Q: What surface of the target does the binder cover?

A: The target is an ATPase from Alphaproteobacteria, possibly a single domain of it. The binder, an 87-residue miniprotein, lays its third helix across several target helices and adjoining loops, a surface that mixes hydrophobic and charged side chains. All structures and binding effects here are computed predictions, not laboratory measurements.

Q: Here is the target: MMPLTYHEVTVVKAKKGNYTINLDGQELQSTNSVVIFPNESLACEVAKELGQLKDNLSFSDLPMTRRTLAAYDRVTPNRNKIDDIVLNIALTDVICYRAVNQPDLNVIEKEKWDPLIKWIDQEFALKFSVAIGVMPIVQPTNTVSKLKNLIQKYNDLEITAISELAVNTCSLIVTLAMIKRKISVSEASSLVFLEESHQIHRSTEEININKQQDAVQQELTEALEFFFLVSK

And here is the starting binder: MANLDEIDELFEAIDKLFARFLEDFDEFLEELRDDEDKFEILEEQREEFKKRFKEAKKNPDYFNAHIKFLERKYLAMRFRFLLYYDR

Structure prediction before any mutation:
Amino acid sequence: MMPLTYHEVTVVKAKKGNYTINLDGQELQSTNSVVIFPNESLACEVAKELGQLKDNLSFSDLPMTRRTLAAYDRVTPNRNKIDDIVLNIALTDVICYRAVNQPDLNVIEKEKWDPLIKWIDQEFALKFSVAIGVMPIVQPTNTVSKLKNLIQKYNDLEITAISELAVNTCSLIVTLAMIKRKISVSEASSLVFLEESHQIHRSTEEININKQQDAVQQELTEALEFFFLVSK
Amino acid sequence: MANLDEIDELFEAIDKLFARFLEDFDEFLEELRDDEDKFEILEEQREEFKKRFKEAKKNPDYFNAHIKFLERKYLAMRFRFLLYYDR
Repeated sequence: MMPLTYHEVTVVKAKKGNYTINLDGQELQSTNSVVIFPNESLACEVAKELGQLKDNLSFSDLPMTRRTLAAYDRVTPNRNKIDDIVLNIALTDVICYRAVNQPDLNVIEKEKWDPLIKWIDQEFALKFSVAIGVMPIVQPTNTVSKLKNLIQKYNDLEITAISELAVNTCSLIVTLAMIKRKISVSEASSLVFLEESHQIHRSTEEININKQQDAVQQELTEALEFFFLVSK
Repeated sequence: MANLDEIDELFEAIDKLFARFLEDFDEFLEELRDDEDKFEILEEQREEFKKRFKEAKKNPDYFNAHIKFLERKYLAMRFRFLLYYDR
């Protein structure tokens, strides 16, 4: 835990619509470089967080600041690994796997999940196969190729948010629906916890599932806010 | 209730999924072998994963919920270390 080492936080306009942040006249740095903000909205939110930092907290406690730093320090140097993680989540997307021996739940899954399967095809031309069970299914080769291309098009700040959304939901389909404003965080949480919510009332894990769902919803809120701050 | 062949197929799928998750988990543990604190935290999660997998086999009708709970917990924790790991 670092003590507070600065008193002034200023947003500084740089070339080409970029911004930097000064802490007592010194530019905010990631590990090896000055942090460059692609727009004022992100820079201002990070500056606000840095200005409100208490002595017993660190940058890692600041939601938009930590994601900005993670993008530069962890995502950029490992971009291919991040893309592979997102791709693998899409290839094992939870809404593509339907419950075994649960006909009532299968009706609900069809009602709630099939519209997203149709939507992702309409919106992104991505055709996903659906299966009953837990073993990985092979998604169409054309879908895999299109997913790789889609993922590569996001910049490092955008993919930082997308990867967090996808990992916390275990669904790229639901992630894309959130960033396209098709569904809210609350709707996304309900969709990806559909099976747990249906089955919890028949198990002893109810408290743990509710705690996980609350934690996921908090992470989705922060990551989605970051995406909208970086994407314009 | 599923018949015996369907139950056997489900248990085989569960075992294959568990083996795959353990292989992935062990690779991640090796990446952290020099960070004792992080290694210990992750190893506790590995033991929790094994415990919940055994519970899932006792109640195969709830397998989807147990496995998705475990997968989400594991992936989120693994990814937090990737993004926010601090030495």

Each variant is compared with its parent, the best design so far. Is the E31L, K68V variant predicted to bind the target worse?

A: Yes, worse. Binder K68, in helix 3, forms a salt bridge with target E195 and hydrogen bonds to the backbone of V94 and Y97. Valine keeps only a contact with V94, and the binder shifts. Position 31, in helix 1, stays off the target, so losing lysine's reach and charge is the likelier cause.

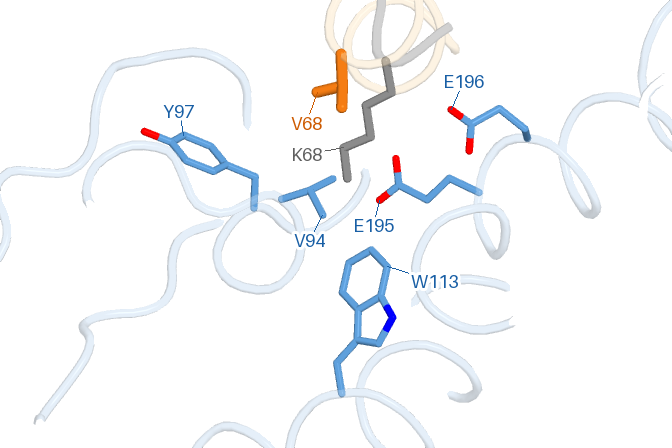
K68V near target V94, Y97 and E195, with the old side chain gray, the new one orange and target residues blue. These views use one predicted model apiece and draw its polar contacts as dashes; a bond that most other predictions lack is treated as absent in the text.

Q: If we make E71L, do we lose predicted affinity?

A: No, affinity is about the same. Binder E71, in helix 3, has no lasting partner. Leucine reaches target C170, but the added contact brings no clear benefit, and the parent stays.

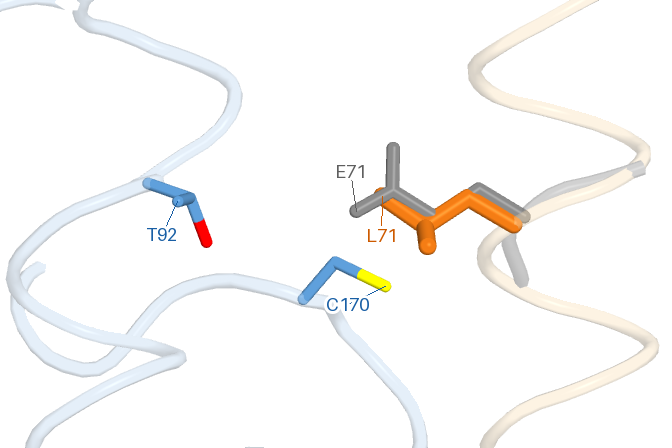
E71L with target T92 and C170.

Q: Tell me whether the F69K, F79V variant gains or loses affinity in the model.

A: It loses affinity. In helix 3, binder F69 rests against target N208, I209 and Q212, while lysine contacts E196 instead. Binder F79 fills a largely hydrophobic site formed by target I82, I85, S163, E164 and V167, of which the smaller valine reaches only I85 and V167. Either lost ring could account for the decline.

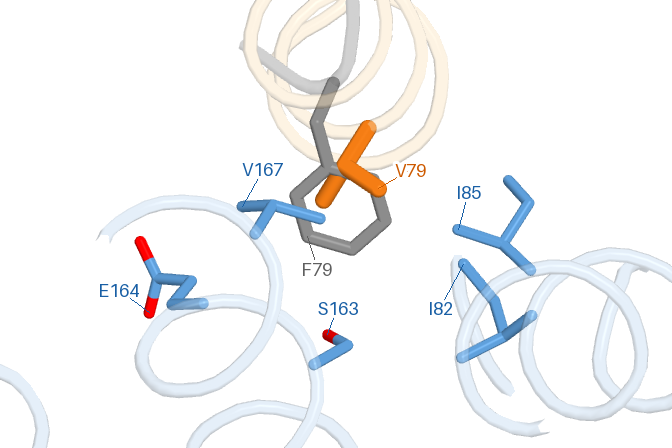
F79V with target I82, I85, S163, E164 and V167.

Q: Say whether R20G with F81L raises predicted binding.

A: It doesn't; it lowers it. Binder R20 only grazes target P136, and glycine loses even that. Binder position 81 brushes target R74 with either side chain. These contacts explain little, though glycine may destabilize helix 1, or the smaller leucine may support helix 3 less well.

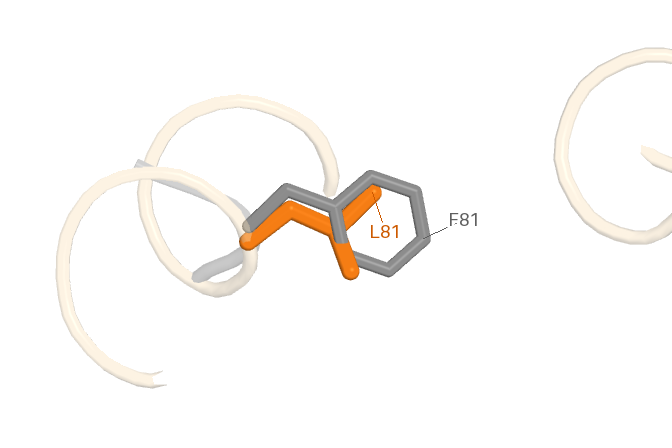
F81L, with no target residue close enough to be drawn.

Q: Could you give me your best estimate of whether A65K with A76M strengthens, weakens or preserves binding?

A: Weakens it greatly, by this estimate. Both binder alanines face the target from helix 3, with A65 against E196 and Q199, and A76 just skimming V167 and N168. With the longer side chains, the model cannot place the binder reliably. Crowding is a plausible reason, at either position or both.

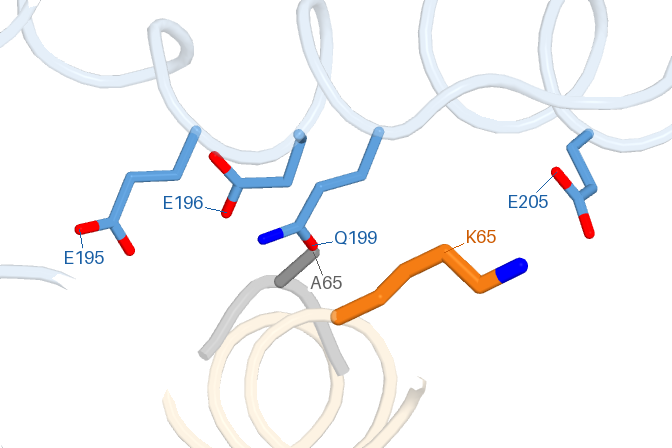
A65K with target E195, E196, Q199 and E205.

Q: Is K58A with Y62V neutral as far as predicted binding goes?

A: Yes, neutral, so the parent stays. Binder position 58, in helix 2, is off the target before and after. In the following loop, valine contacts target Q199 as Y62 does, suggesting that the ring is dispensable.

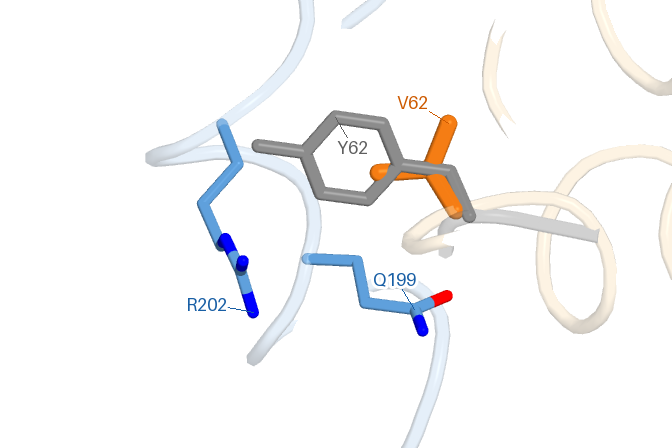
Y62V with target Q199 and R202.

Q: Is the Y84E variant expected to bind worse?

A: Yes, worse. Binder Y84, at the end of helix 3, lies against target R66 and A70 and hydrogen bonds to E164. Glutamate trades these for a salt bridge with target R74, and binder F79 loses contact with target I82 and I85. The charge pair apparently cannot replace a well-seated tyrosine.

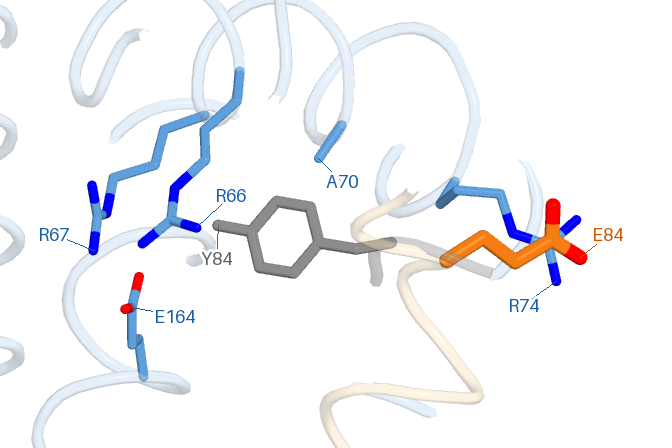
Y84E with target R66, A70, R74 and E164.

Q: If we make L82A and Y84F, do we lose affinity in the model?

A: Yes, affinity falls. Phenylalanine keeps the ring against target R66, A70 and E164 and adds R67, but has no hydroxyl to bond with E164. Nearby, binder L82 contacts target K81 and makes a backbone hydrogen bond to R74, whereas alanine only brushes R74. The hydroxyl, the leucine or both may matter.

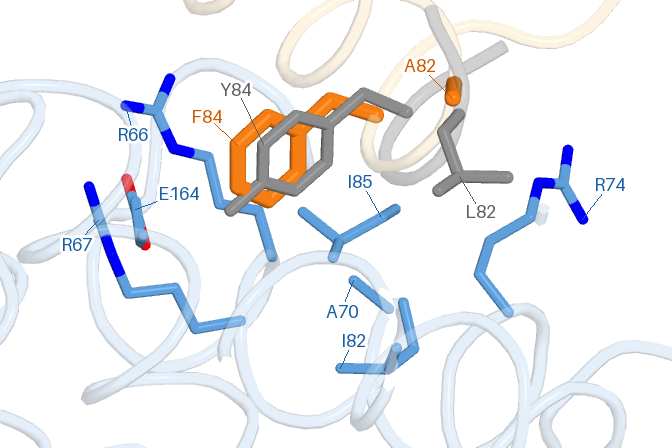
Y84F and L82A with target R66, A70, R74 and E164.

Q: Tell me whether the N64L, F69L variant gains or loses predicted affinity.

A: Neither; it is about unchanged, and the parent stays. At binder position 64, leucine exchanges target A99 for V134. At 69, leucine keeps target I209 and the backbone hydrogen bond to Q212, and adds F193 and E196. A nonaromatic hydrophobic residue seems adequate there, at least in this pairing.

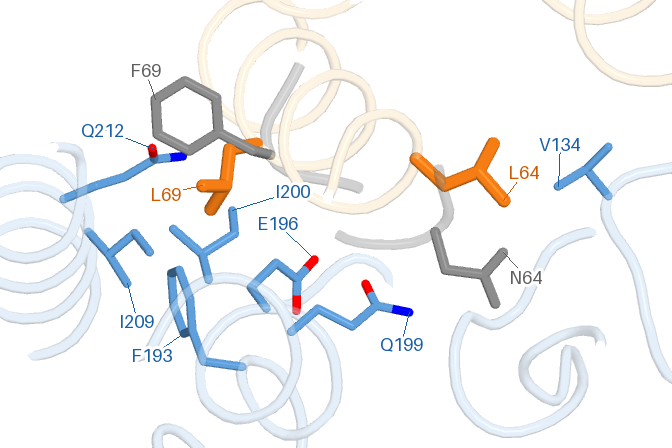
F69L and N64L with target V134, F193, E196, I209 and Q212.

Q: Say whether E9V with L10Q raises computed binding.

A: It does, and this variant becomes the parent. Neither original residue, both in helix 1, holds on to the target. Binder Q10 now meets target V100, while V9 still has no regular partner. Elsewhere, binder A65 gains contact with target E195, and Y85 a backbone hydrogen bond to R74. The binder may sit better overall, but neither change can be credited alone.

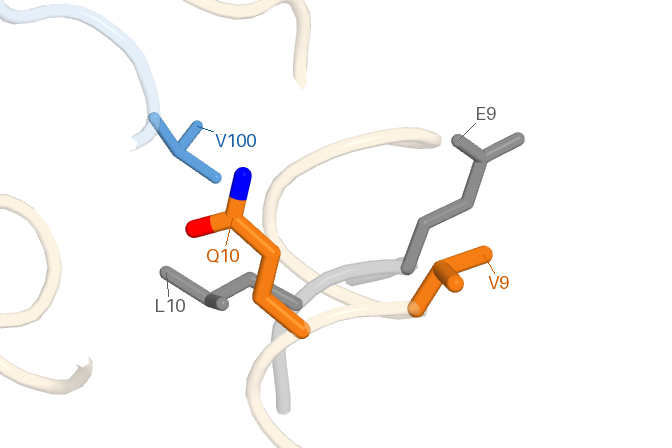
L10Q and E9V with target V100.

Q: What is your best estimate for A2S: does it strengthen, weaken or preserve binding?

A: Preserves it, by this estimate, and the parent stays. Binder A2, in the N-terminal loop, only grazes target N101. Serine makes no lasting contact, so little seems to be lost.

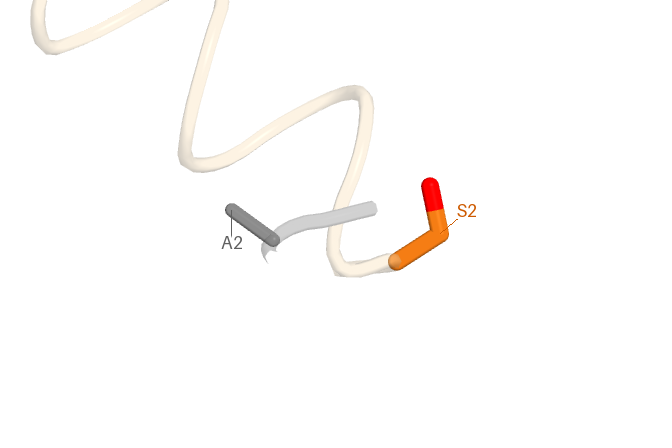
A2S, with the old binder laid onto the new pose and no target residue close enough to be drawn.

Q: Is L83V a neutral change for predicted binding?

A: No, it's strongly detrimental. Binder L83, in helix 3, presses against target E164. Valine loses that and only skims A70, R74, V75 and I82, while distant contacts also go, including binder R72 with target N168. Valine is shorter and branches close to the backbone, which suits a helix less well, so it may unsettle the fit of the whole helix.

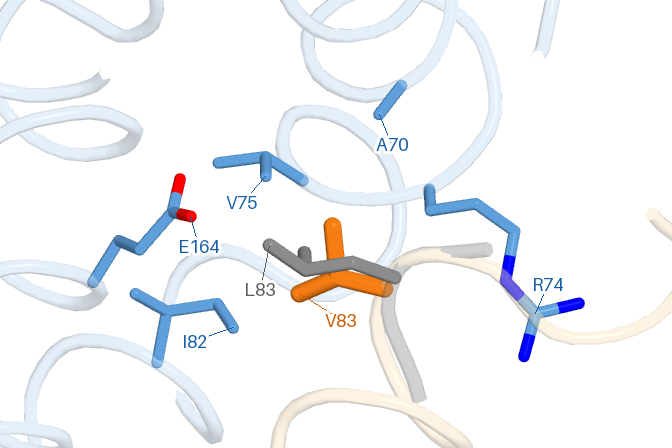
L83V with target A70, R74, V75, I82 and E164.

Q: Is the D61M variant going to bind worse, according to the model?

A: Yes, far worse. In this parent, binder D61, in the loop before helix 3, hydrogen bonds to target N101. Methionine has a backbone bond to Q102 instead, and binder Y62, R72 and Y85 each lose a target contact. Aspartate often caps the start of a helix, so it may also help position helix 3.

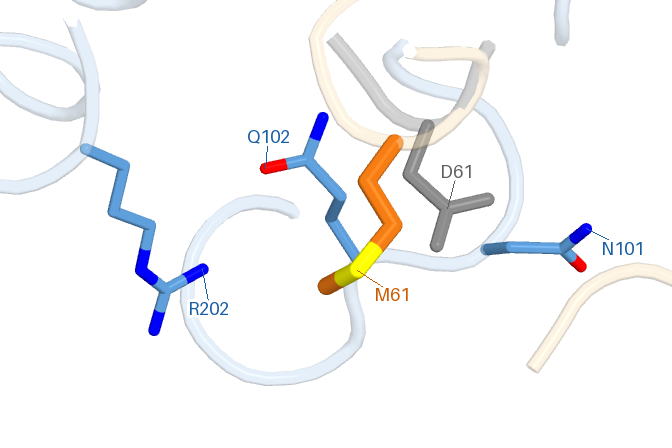
D61M with target N101, Q102 and R202.

Q: If we make A2L, do we lose predicted affinity?

A: No, we gain it, and this variant becomes the parent. Where alanine hardly reaches target N101, leucine settles against V100 and I132. Binder I14 also gains contact with target V134. Since serine makes no difference here, the benefit probably comes from a larger nonpolar side chain reaching a hydrophobic patch.

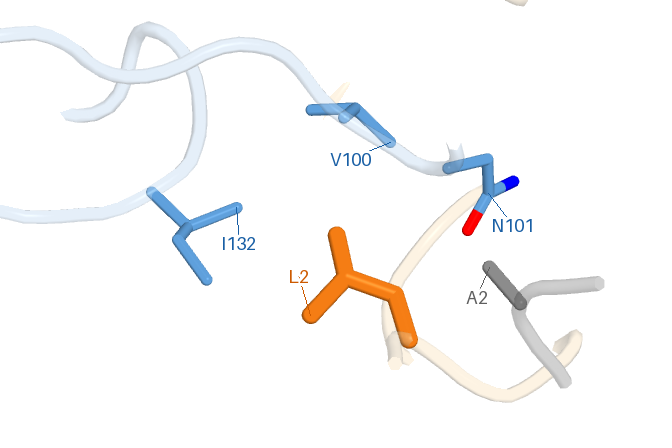
A2L with target V100, N101 and I132, the old binder laid onto the new pose.

Q: Tell me whether the R87E variant gains or loses computed affinity.

A: It loses affinity. R87, the binder's C-terminal residue, has no regular target partner, and glutamate only brushes target R74. Opposite charges might seem favorable, and the contacts don't explain the loss.

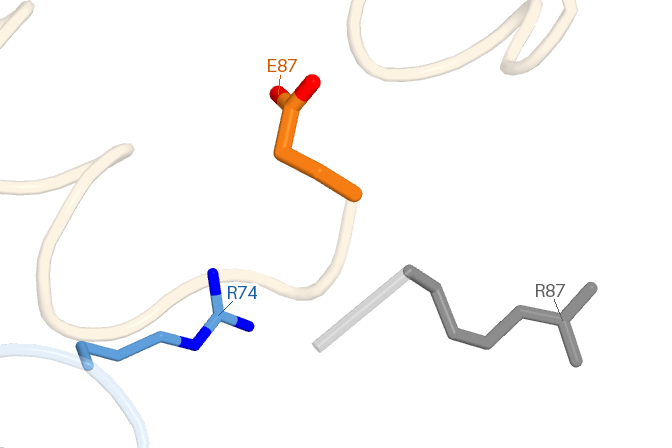
R87E with target R74, the old binder laid onto the new pose.

Q: Say whether M1N with A13V raises predicted binding.

A: It doesn't; it lowers it. Binder M1 lies against target N101, which asparagine scarcely reaches. In helix 1, valine keeps the contact of A13 with target M135 and adds V134, but binder N64 loses its hydrogen bond to the backbone of target G133. The shorter terminal side chain or the extra bulk at 13 could be responsible.

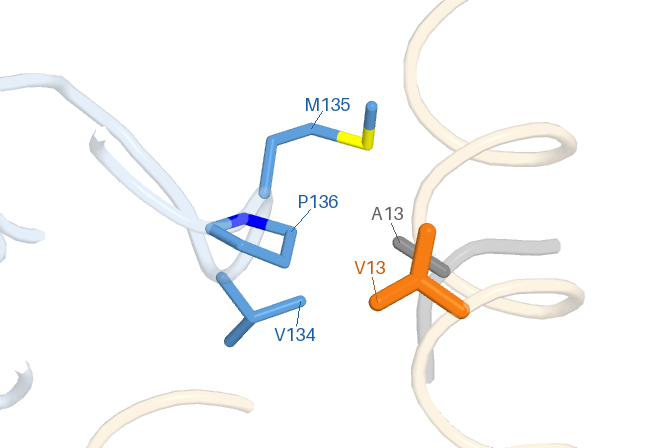
A13V with target V134, M135 and P136.

Q: Which design is best overall?

A: The one carrying E9V, L10Q and A2L, which is predicted to bind far better than the start, with a confidently modelled interface.

Its sequence is: MLNLDEIDVQFEAIDKLFARFLEDFDEFLEELRDDEDKFEILEEQREEFKKRFKEAKKNPDYFNAHIKFLERKYLAMRFRFLLYYDR

In this complex, binder V9 contacts target M135, while Q10 lies against G133 and hydrogen bonds to the backbone of V134.

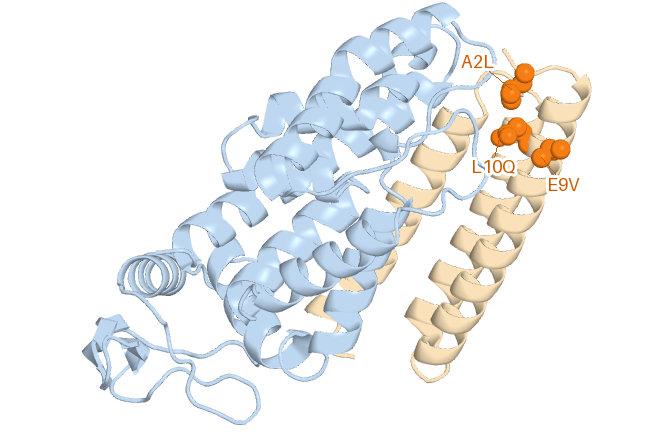
The whole final complex, with the target pale blue, the binder pale orange and side chains that differ from the start as orange spheres.

Q: What does this target want from a binder?

A: The predictions favor keeping helix 3 as the core of the interface. Binder K68 and R72 supply long, positive side chains for target E195 and E196 and nearby backbone, although R72 is never varied. Large hydrophobic residues suit binder positions 69 and 79, with leucine apparently acceptable at 69. Single changes give the clearest support to L83 and Y84, beside target E164, and to D61 just before the helix. Paired changes suggest keeping L82 and leaving 65 and 76 small.

The predicted gains come from the binder's N-terminal region, along the target loops bearing V100 and I132 to M135. There the model favors leucine at 2 and the V9, Q10 pair, with M1 and A13 retained.

It disfavors valine at 83, methionine at 61, glutamate at 84 or 87, and probably loss of the lysine at 68. An added contact is not enough on its own, as E71L and Y84E show: the favored designs extend the interface while leaving the main contacts of helix 3 in place.